# Side chains at the interface of a minibinder and a response regulator

The target is a response regulator from Sphingomonadales, possibly a single domain of the full protein.

Target sequence: MFFGKGTIGKSRKAIRRILVVEDEPLVAFDNEHFLIGAGYTVVGTVDSHAHAVALIAQEAVDLVIADVHLAGQEDGVAVAAVAQERGIAVLFVTGACPLHARHLAYGCLAKPYSQRDLLASIEAVDMLIRGKKRLRRLPPGLSLFTGPPATGEGDRPGVDA

Starting binder sequence: SFQAFLDSLTPSSLRRFFKIFKAVKRGDQKLIRQLLENAKNSDILAEVVRILEEAGGDTQGLIEETEKKLNQ

Predicted complex (target, then binder):
Amino acid sequence: MFFGKGTIGKSRKAIRRILVVEDEPLVAFDNEHFLIGAGYTVVGTVDSHAHAVALIAQEAVDLVIADVHLAGQEDGVAVAAVAQERGIAVLFVTGACPLHARHLAYGCLAKPYSQRDLLASIEAVDMLIRGKKRLRRLPPGLSLFTGPPATGEGDRPGVDA
Amino acid sequence: SFQAFLDSLTPSSLRRFFKIFKAVKRGDQKLIRQLLENAKNSDILAEVVRILEEAGGDTQGLIEETEKKLNQ
Repeated sequence: MFFGKGTIGKSRKAIRRILVVEDEPLVAFDNEHFLIGAGYTVVGTVDSHAHAVALIAQEAVDLVIADVHLAGQEDGVAVAAVAQERGIAVLFVTGACPLHARHLAYGCLAKPYSQRDLLASIEAVDMLIRGKKRLRRLPPGLSLFTGPPATGEGDRPGVDA
Repeated sequence: SFQAFLDSLTPSSLRRFFKIFKAVKRGDQKLIRQLLENAKNSDILAEVVRILEEAGGDTQGLIEETEKKLNQ
């Protein structure tokens, strides 16, 4: 709803509440501080699949920023699967984008990346969620995927459990 | 100032900072190398490096200030 004041010329954003899943403490610290300073709500910064799943179950989350590898395992992909089931957008951040899991996320941002590149990547995902067809120039490390199927539409034949 | 830096952190970020700071004090060389490298692309991590350099050998006092803030 527009009132004509304070919102004139302002687009509605899909992404406000972000969960960071990262086991490297410096990256986790940096991401949390940067995202808060950029005006996002960081619902949590967690280093494990179990904690990420717990937060996804308890909090409204618009975007999960997930490192693919947690403690040397692909647990970030497992987190993305849970997020996708709940209709939560995923952006992977990693040294090697997981092409086998591209159906779970909107994209992947390769390490190393700058703070500006992270912000531009989140904005690109936000635009895709909002149905924008034309995107601006993307950060050099960002690979966008075709986007995950909508929750409930990614069913296997005859399965709804 | 250091207190202003601590005041700028959320409780979650403050806990994470405390763990990082203690690991640097213990001489965790892998973390120190990662900190110096990541600071090239991060303003907040560059500030952490600056704080550590300015403290010289007196990191224990800064750890105690951080711990005190965590307990507020």

All structures and outcomes here are computed predictions, and none has been tested by experiment.

## The surface around target F29 and L26

The first candidate carries L9Q, in the binder loop before helix 2, and it is a far poorer predicted binder than the starting design. Binder L9 rests against the ring of target F29, whereas the glutamine variant cannot be placed on the target with confidence. A polar amide is probably a poor substitute for a hydrocarbon beside this ring. The starting design remains the parent, meaning the best design so far, on which the next edit is made.

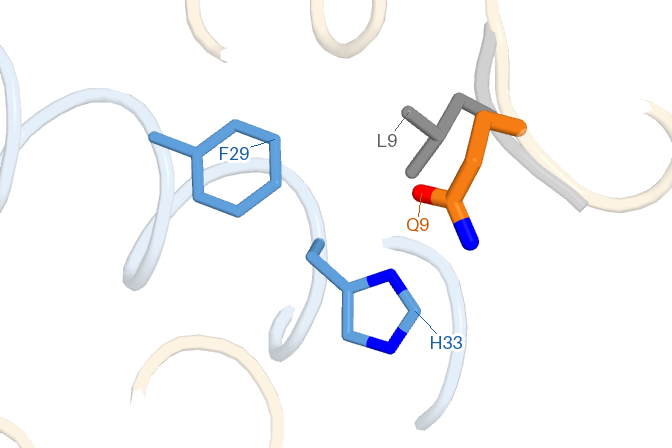
L9Q laid onto the parent's pose near target F29 and H33, with the old side chain gray, the new one orange and target residues blue. Dashes in these pictures mark polar contacts in a single prediction; the discussion ignores those that don't recur across predictions.

With Q34K, in binder helix 3, predicted affinity is about unchanged. The glutamine only grazes target L26, while the lysine forms a salt bridge with target E24. Elsewhere, binder S13 loses its hydrogen bond to target E32. The gain and loss may cancel, or the salt bridge may be worth little in competition with water. The parent keeps Q34.

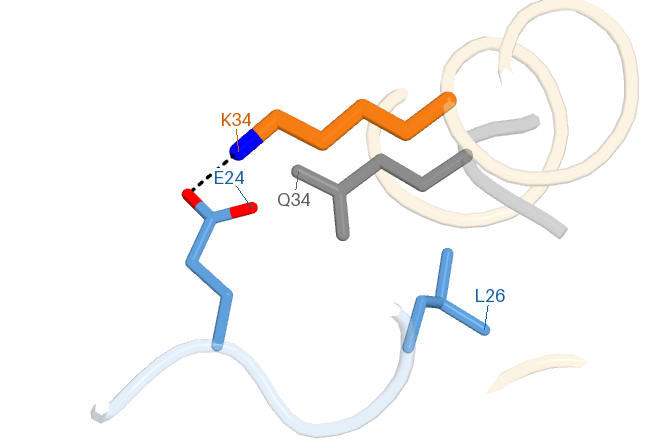
Q34K beside target E24 and L26.

The edit F17A, in binder helix 2, makes the design less likely to bind, by the model. Binder F17 lies against target F29, and with alanine there the model finds no reliable arrangement for the complex. A single methyl group is presumably too small to cover its share of the target's ring. The edit is dropped.

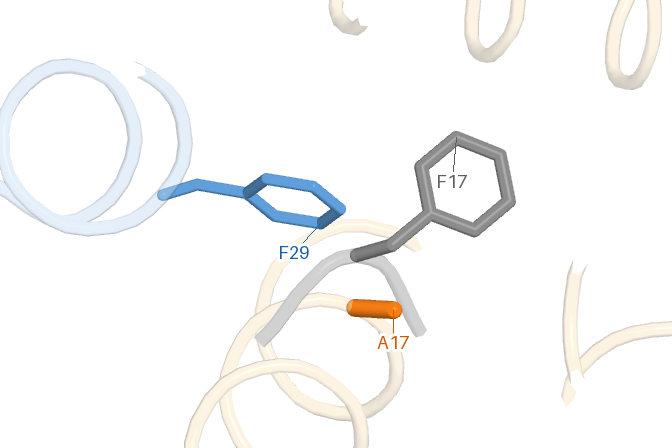
F17A beside target F29.

Next comes N38M, in binder helix 3, and predicted affinity rises sharply. The asparagine hardly reaches target L26, but the methionine lies against both L26 and V27. Binder Q34 also gains contact with target L26 and a hydrogen bond to target E24. A long, flexible, nonpolar side chain is a natural partner for two aliphatic residues, so fuller coverage may explain the gain in this setting, without showing that methionine is always needed. This candidate becomes the parent.

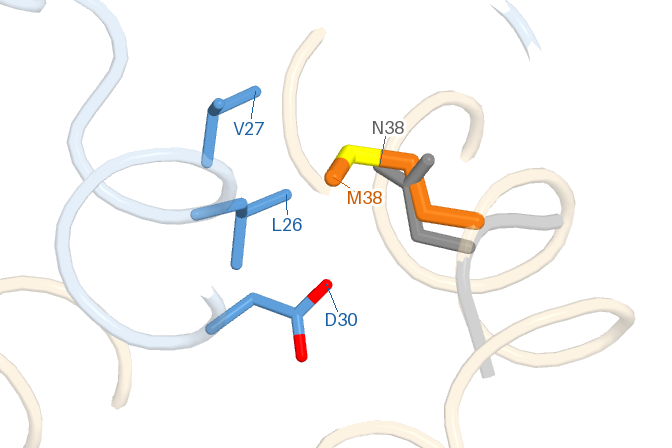
N38M with target L26, V27 and D30.

The candidate combining S13M and F17L, both in binder helix 2, is a better predicted binder. Where the serine touches only target F29, the methionine extends across F29, E32 and H33. Leucine at binder position 17 preserves the contact with target F29, so an aromatic ring is not required there. Binder R16 and K19 each gain a salt bridge to target D47, while binder I44 loses contact with target D30. The wider reach of methionine is a plausible benefit, but neither edit is tested alone, so the credit cannot be divided. Both are carried forward.

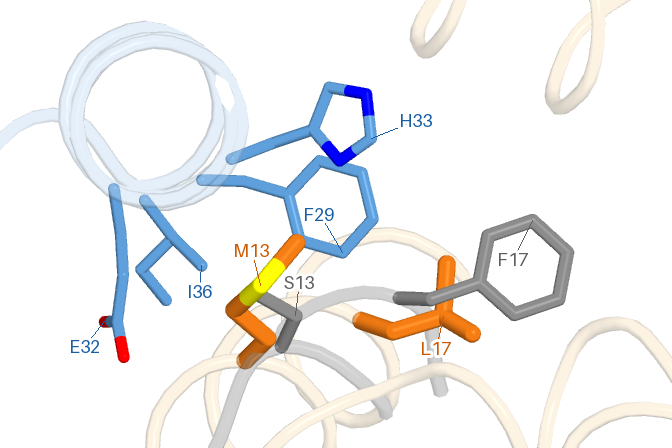
S13M and F17L with target F29, E32, H33 and I36.

## The charge at target D47

K19E reverses a charge in binder helix 2 and leaves predicted affinity about where it was. The lysine forms a salt bridge with target D47, and the glutamate instead puts a negative charge near that same acid. These contacts alone would suggest a penalty, so they do not explain the result. Water may screen the pair enough that its sign hardly matters. The parent retains K19.

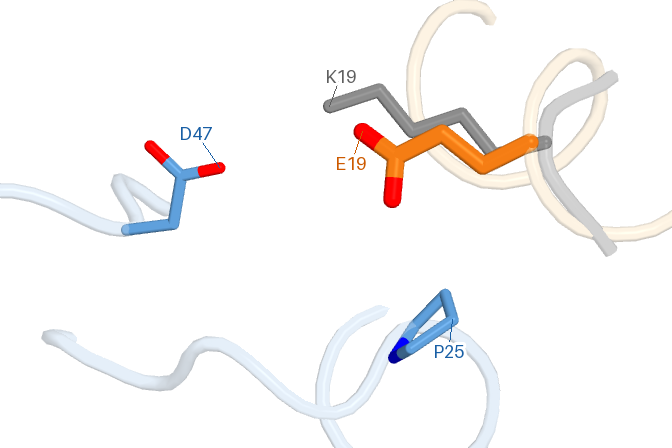
K19E near target P25 and D47.

## Binder helix 3 against target L26

L35S, in binder helix 3, gives a candidate about as likely to bind as the parent, by the model. Leucine touches target L26, and so does the much smaller, polar serine. The leucine's extra nonpolar bulk therefore seems to contribute little. The parent is unchanged.

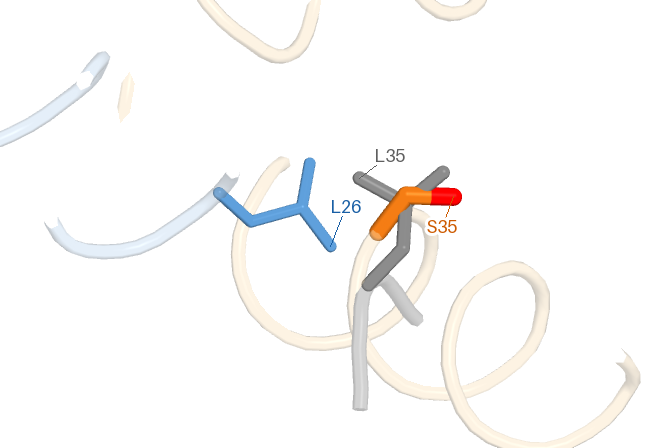
L35S beside target L26.

L35A, at the same position, also makes no real difference to predicted affinity. Alanine maintains the leucine's contact with target L26. Taken with serine, this suggests that a small side chain is sufficient here, with or without a hydroxyl group. Binder L35 stays.

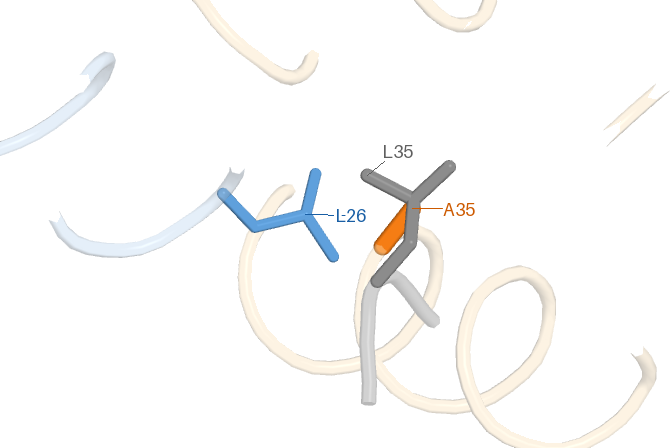
L35A beside target L26.

With L35Y, predicted affinity falls. Tyrosine still meets target L26, as leucine does, but neighboring binder Q34 loses both its hydrogen bond to target E24 and its contact with target L26. One reading of the three substitutions is that this position has an upper size limit, with a large ring disturbing the fit around it. The tyrosine is not kept.

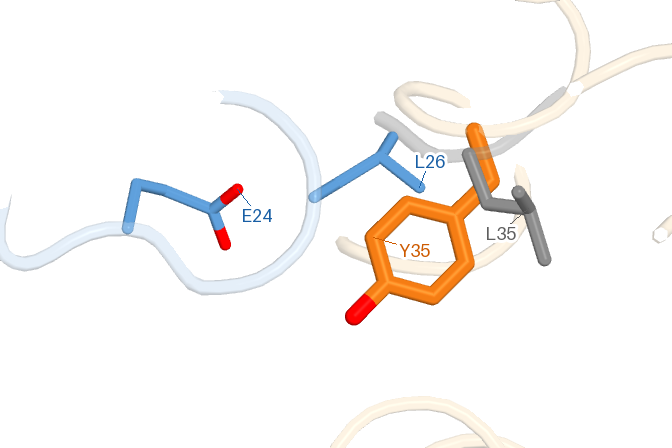
L35Y with target E24 and L26.

## Around target E32 and F29

Pairing T10Y, in the loop before binder helix 2, with V48F, in helix 4, produces a far poorer predicted binder. The threonine's hydrogen bond to target E32 gives way to a tyrosine contact with target I36. The valine sits against target F29, whereas the phenylalanine merely brushes target L26. Binder R16 and K19 also lose their salt bridges to target D47. Added bulk may shift the binder on the target, but either edit or both could be responsible. Neither is retained.

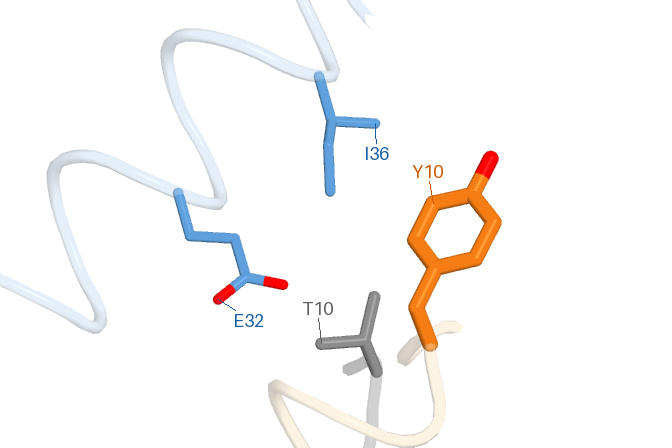
T10Y with target E32 and I36.

T10S alone makes the design less likely to bind, by the model. Serine preserves the hydrogen bond to target E32, so the differences appear elsewhere: binder I44 regains contact with target D30, and binder R16 and K19 lose their bridges to target D47. Those bridges are a doubtful explanation, given how little K19E matters. Threonine's branched side chain may instead help shape the loop. The parent keeps T10.

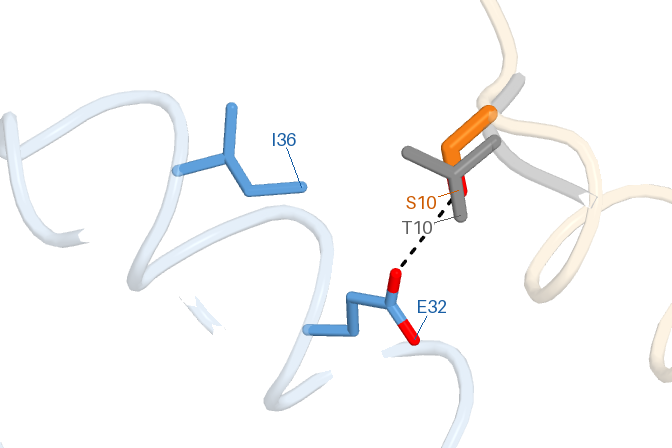
T10S with target E32 and I36.

Predicted affinity also falls when F5V, in binder helix 1, is combined with L9M in the following loop. The phenylalanine makes only glancing contact with target F29, and the valine has no consistent partner on the target. The methionine meets target F29 as the leucine does, while binder R16 loses its salt bridge to target D47. The cause could be weaker support within the binder or a more flexible side chain against the ring, and this pair of edits cannot distinguish them. Both are dropped.

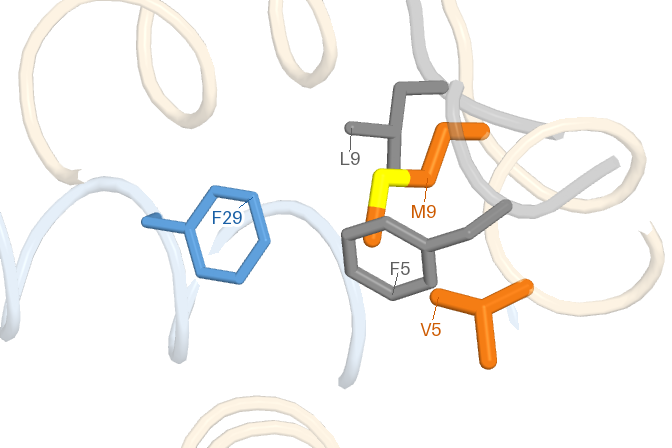
L9M and F5V near target F29.

## Binder helices 2 and 3 near target P25, L26 and V27

R16N, in binder helix 2, yields a better predicted binder. The arginine lies along target P25, A28, F29 and T45, donates a hydrogen bond to the T45 backbone and pairs with target D47. Asparagine keeps only the contacts with P25 and F29, while binder S12 now touches target T45. A longer list of contacts is evidently no guarantee of a better prediction. A compact polar side chain may fit this spot without the cost of immobilizing and partly burying a long, charged one. This candidate becomes the parent.

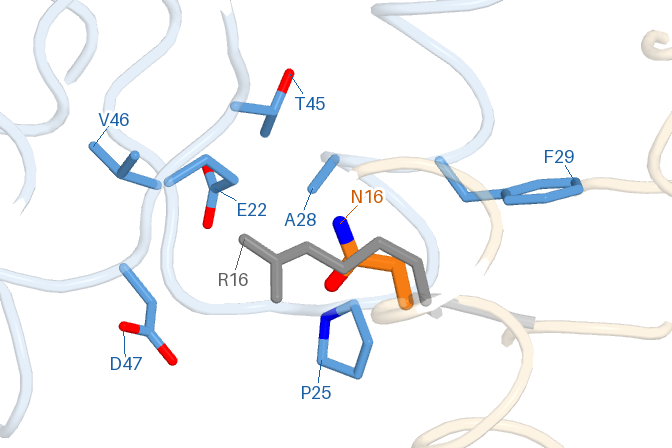
R16N among target E22, P25, A28, F29, T45, V46 and D47.

One turn farther along binder helix 2, I20E makes predicted affinity fall steeply. The isoleucine nestles among target P25, L26 and F29, and the glutamate variant has no dependable placement on the target. Burying a carboxylate among nonpolar side chains means stripping away its water without supplying a partner, which is the likely problem. Nearby acidic target residues may add repulsion. Binder I20 stays.

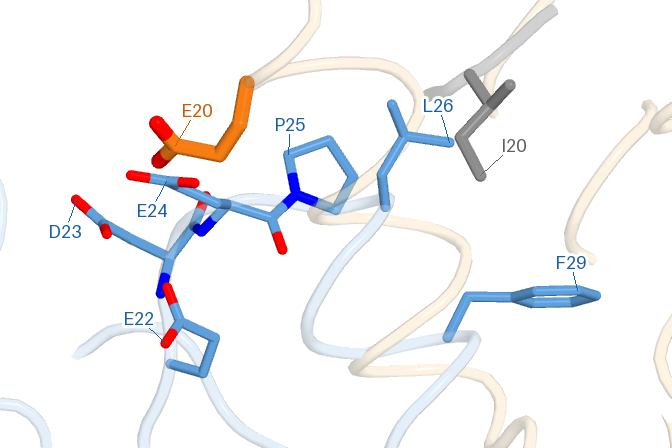
I20E laid onto the parent's pose, with target E22, D23, E24, P25, L26 and F29.

The M38H candidate, edited in binder helix 3, is about as good a predicted binder as the parent. Here methionine touches target L26, V27 and D30, while histidine makes no persistent contact with the target. Binder Q34 also loses its interactions with target E24 and L26. The contacts do not explain why this costs so little when N38M brings so much. The intervening edits in helix 2 may have reduced the dependence on this patch. The parent keeps M38.

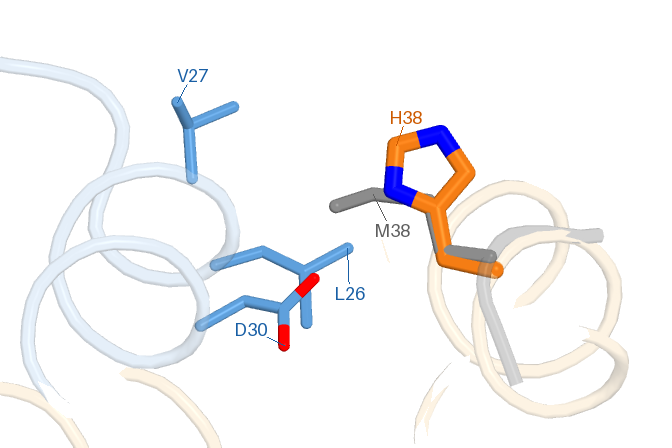
M38H with target L26, V27 and D30.

With N16I, in binder helix 2, the design is far less likely to bind, by the model. Asparagine meets target P25 and F29, but isoleucine ends up against target L26, V27 and D30. Binder K19 and I20 lose touch with target P25, binder M38 leaves target D30, and binder L45 gains target L26. Together these changes suggest that the whole binder has shifted. Isoleucine's branched, nonpolar side chain may fit poorly where asparagine sits, or may favor another patch. The edit is rejected.

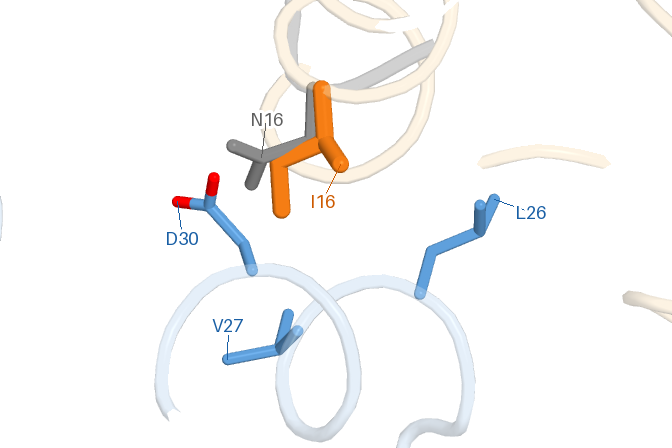
N16I with the parent binder laid onto the new pose, near target L26, V27 and D30.

## The interface as a whole

The highest-ranked design in the series carries S13M, R16N, F17L and N38M. It is a far better predicted binder than the starting design, and its interface is modelled with confidence.

Final binder sequence: SFQAFLDSLTPSMLRNLFKIFKAVKRGDQKLIRQLLEMAKNSDILAEVVRILEEAGGDTQGLIEETEKKLNQ

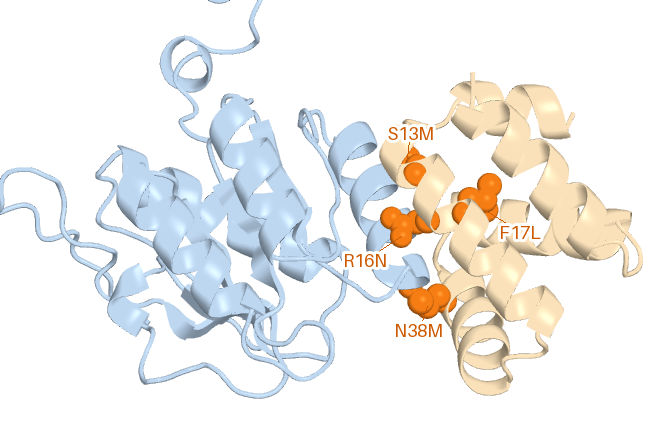
The final complex, with the target pale blue, the binder pale orange and the side chains that differ from the start as orange spheres.

The predictions favor a binder that surrounds target F29 with nonpolar side chains and continues that surface over target P25 and L26. Binder L9, M13, L17 and I20 form much of this cover, joined by I44, L45 and V48, whose individual contributions are untested. The clearest preferences are for hydrophobic residues at binder positions 9 and 20 and for more bulk than alanine at 17.

Around this center, the model prefers a compact polar asparagine at binder position 16 and a threonine at 10, hydrogen bonded to target E32. Methionine at binder position 38 is strongly favored over asparagine, although histidine does about as well as methionine in a later parent. Binder position 35 accepts leucine or smaller residues, and salt bridges from positions 19 and 34 bring no evident predicted benefit.

The binder edits to avoid, by these predictions, are glutamine at 9, a negative charge at 20, isoleucine at 16, tyrosine at 35, and large aromatic rings at 10 and 48 together.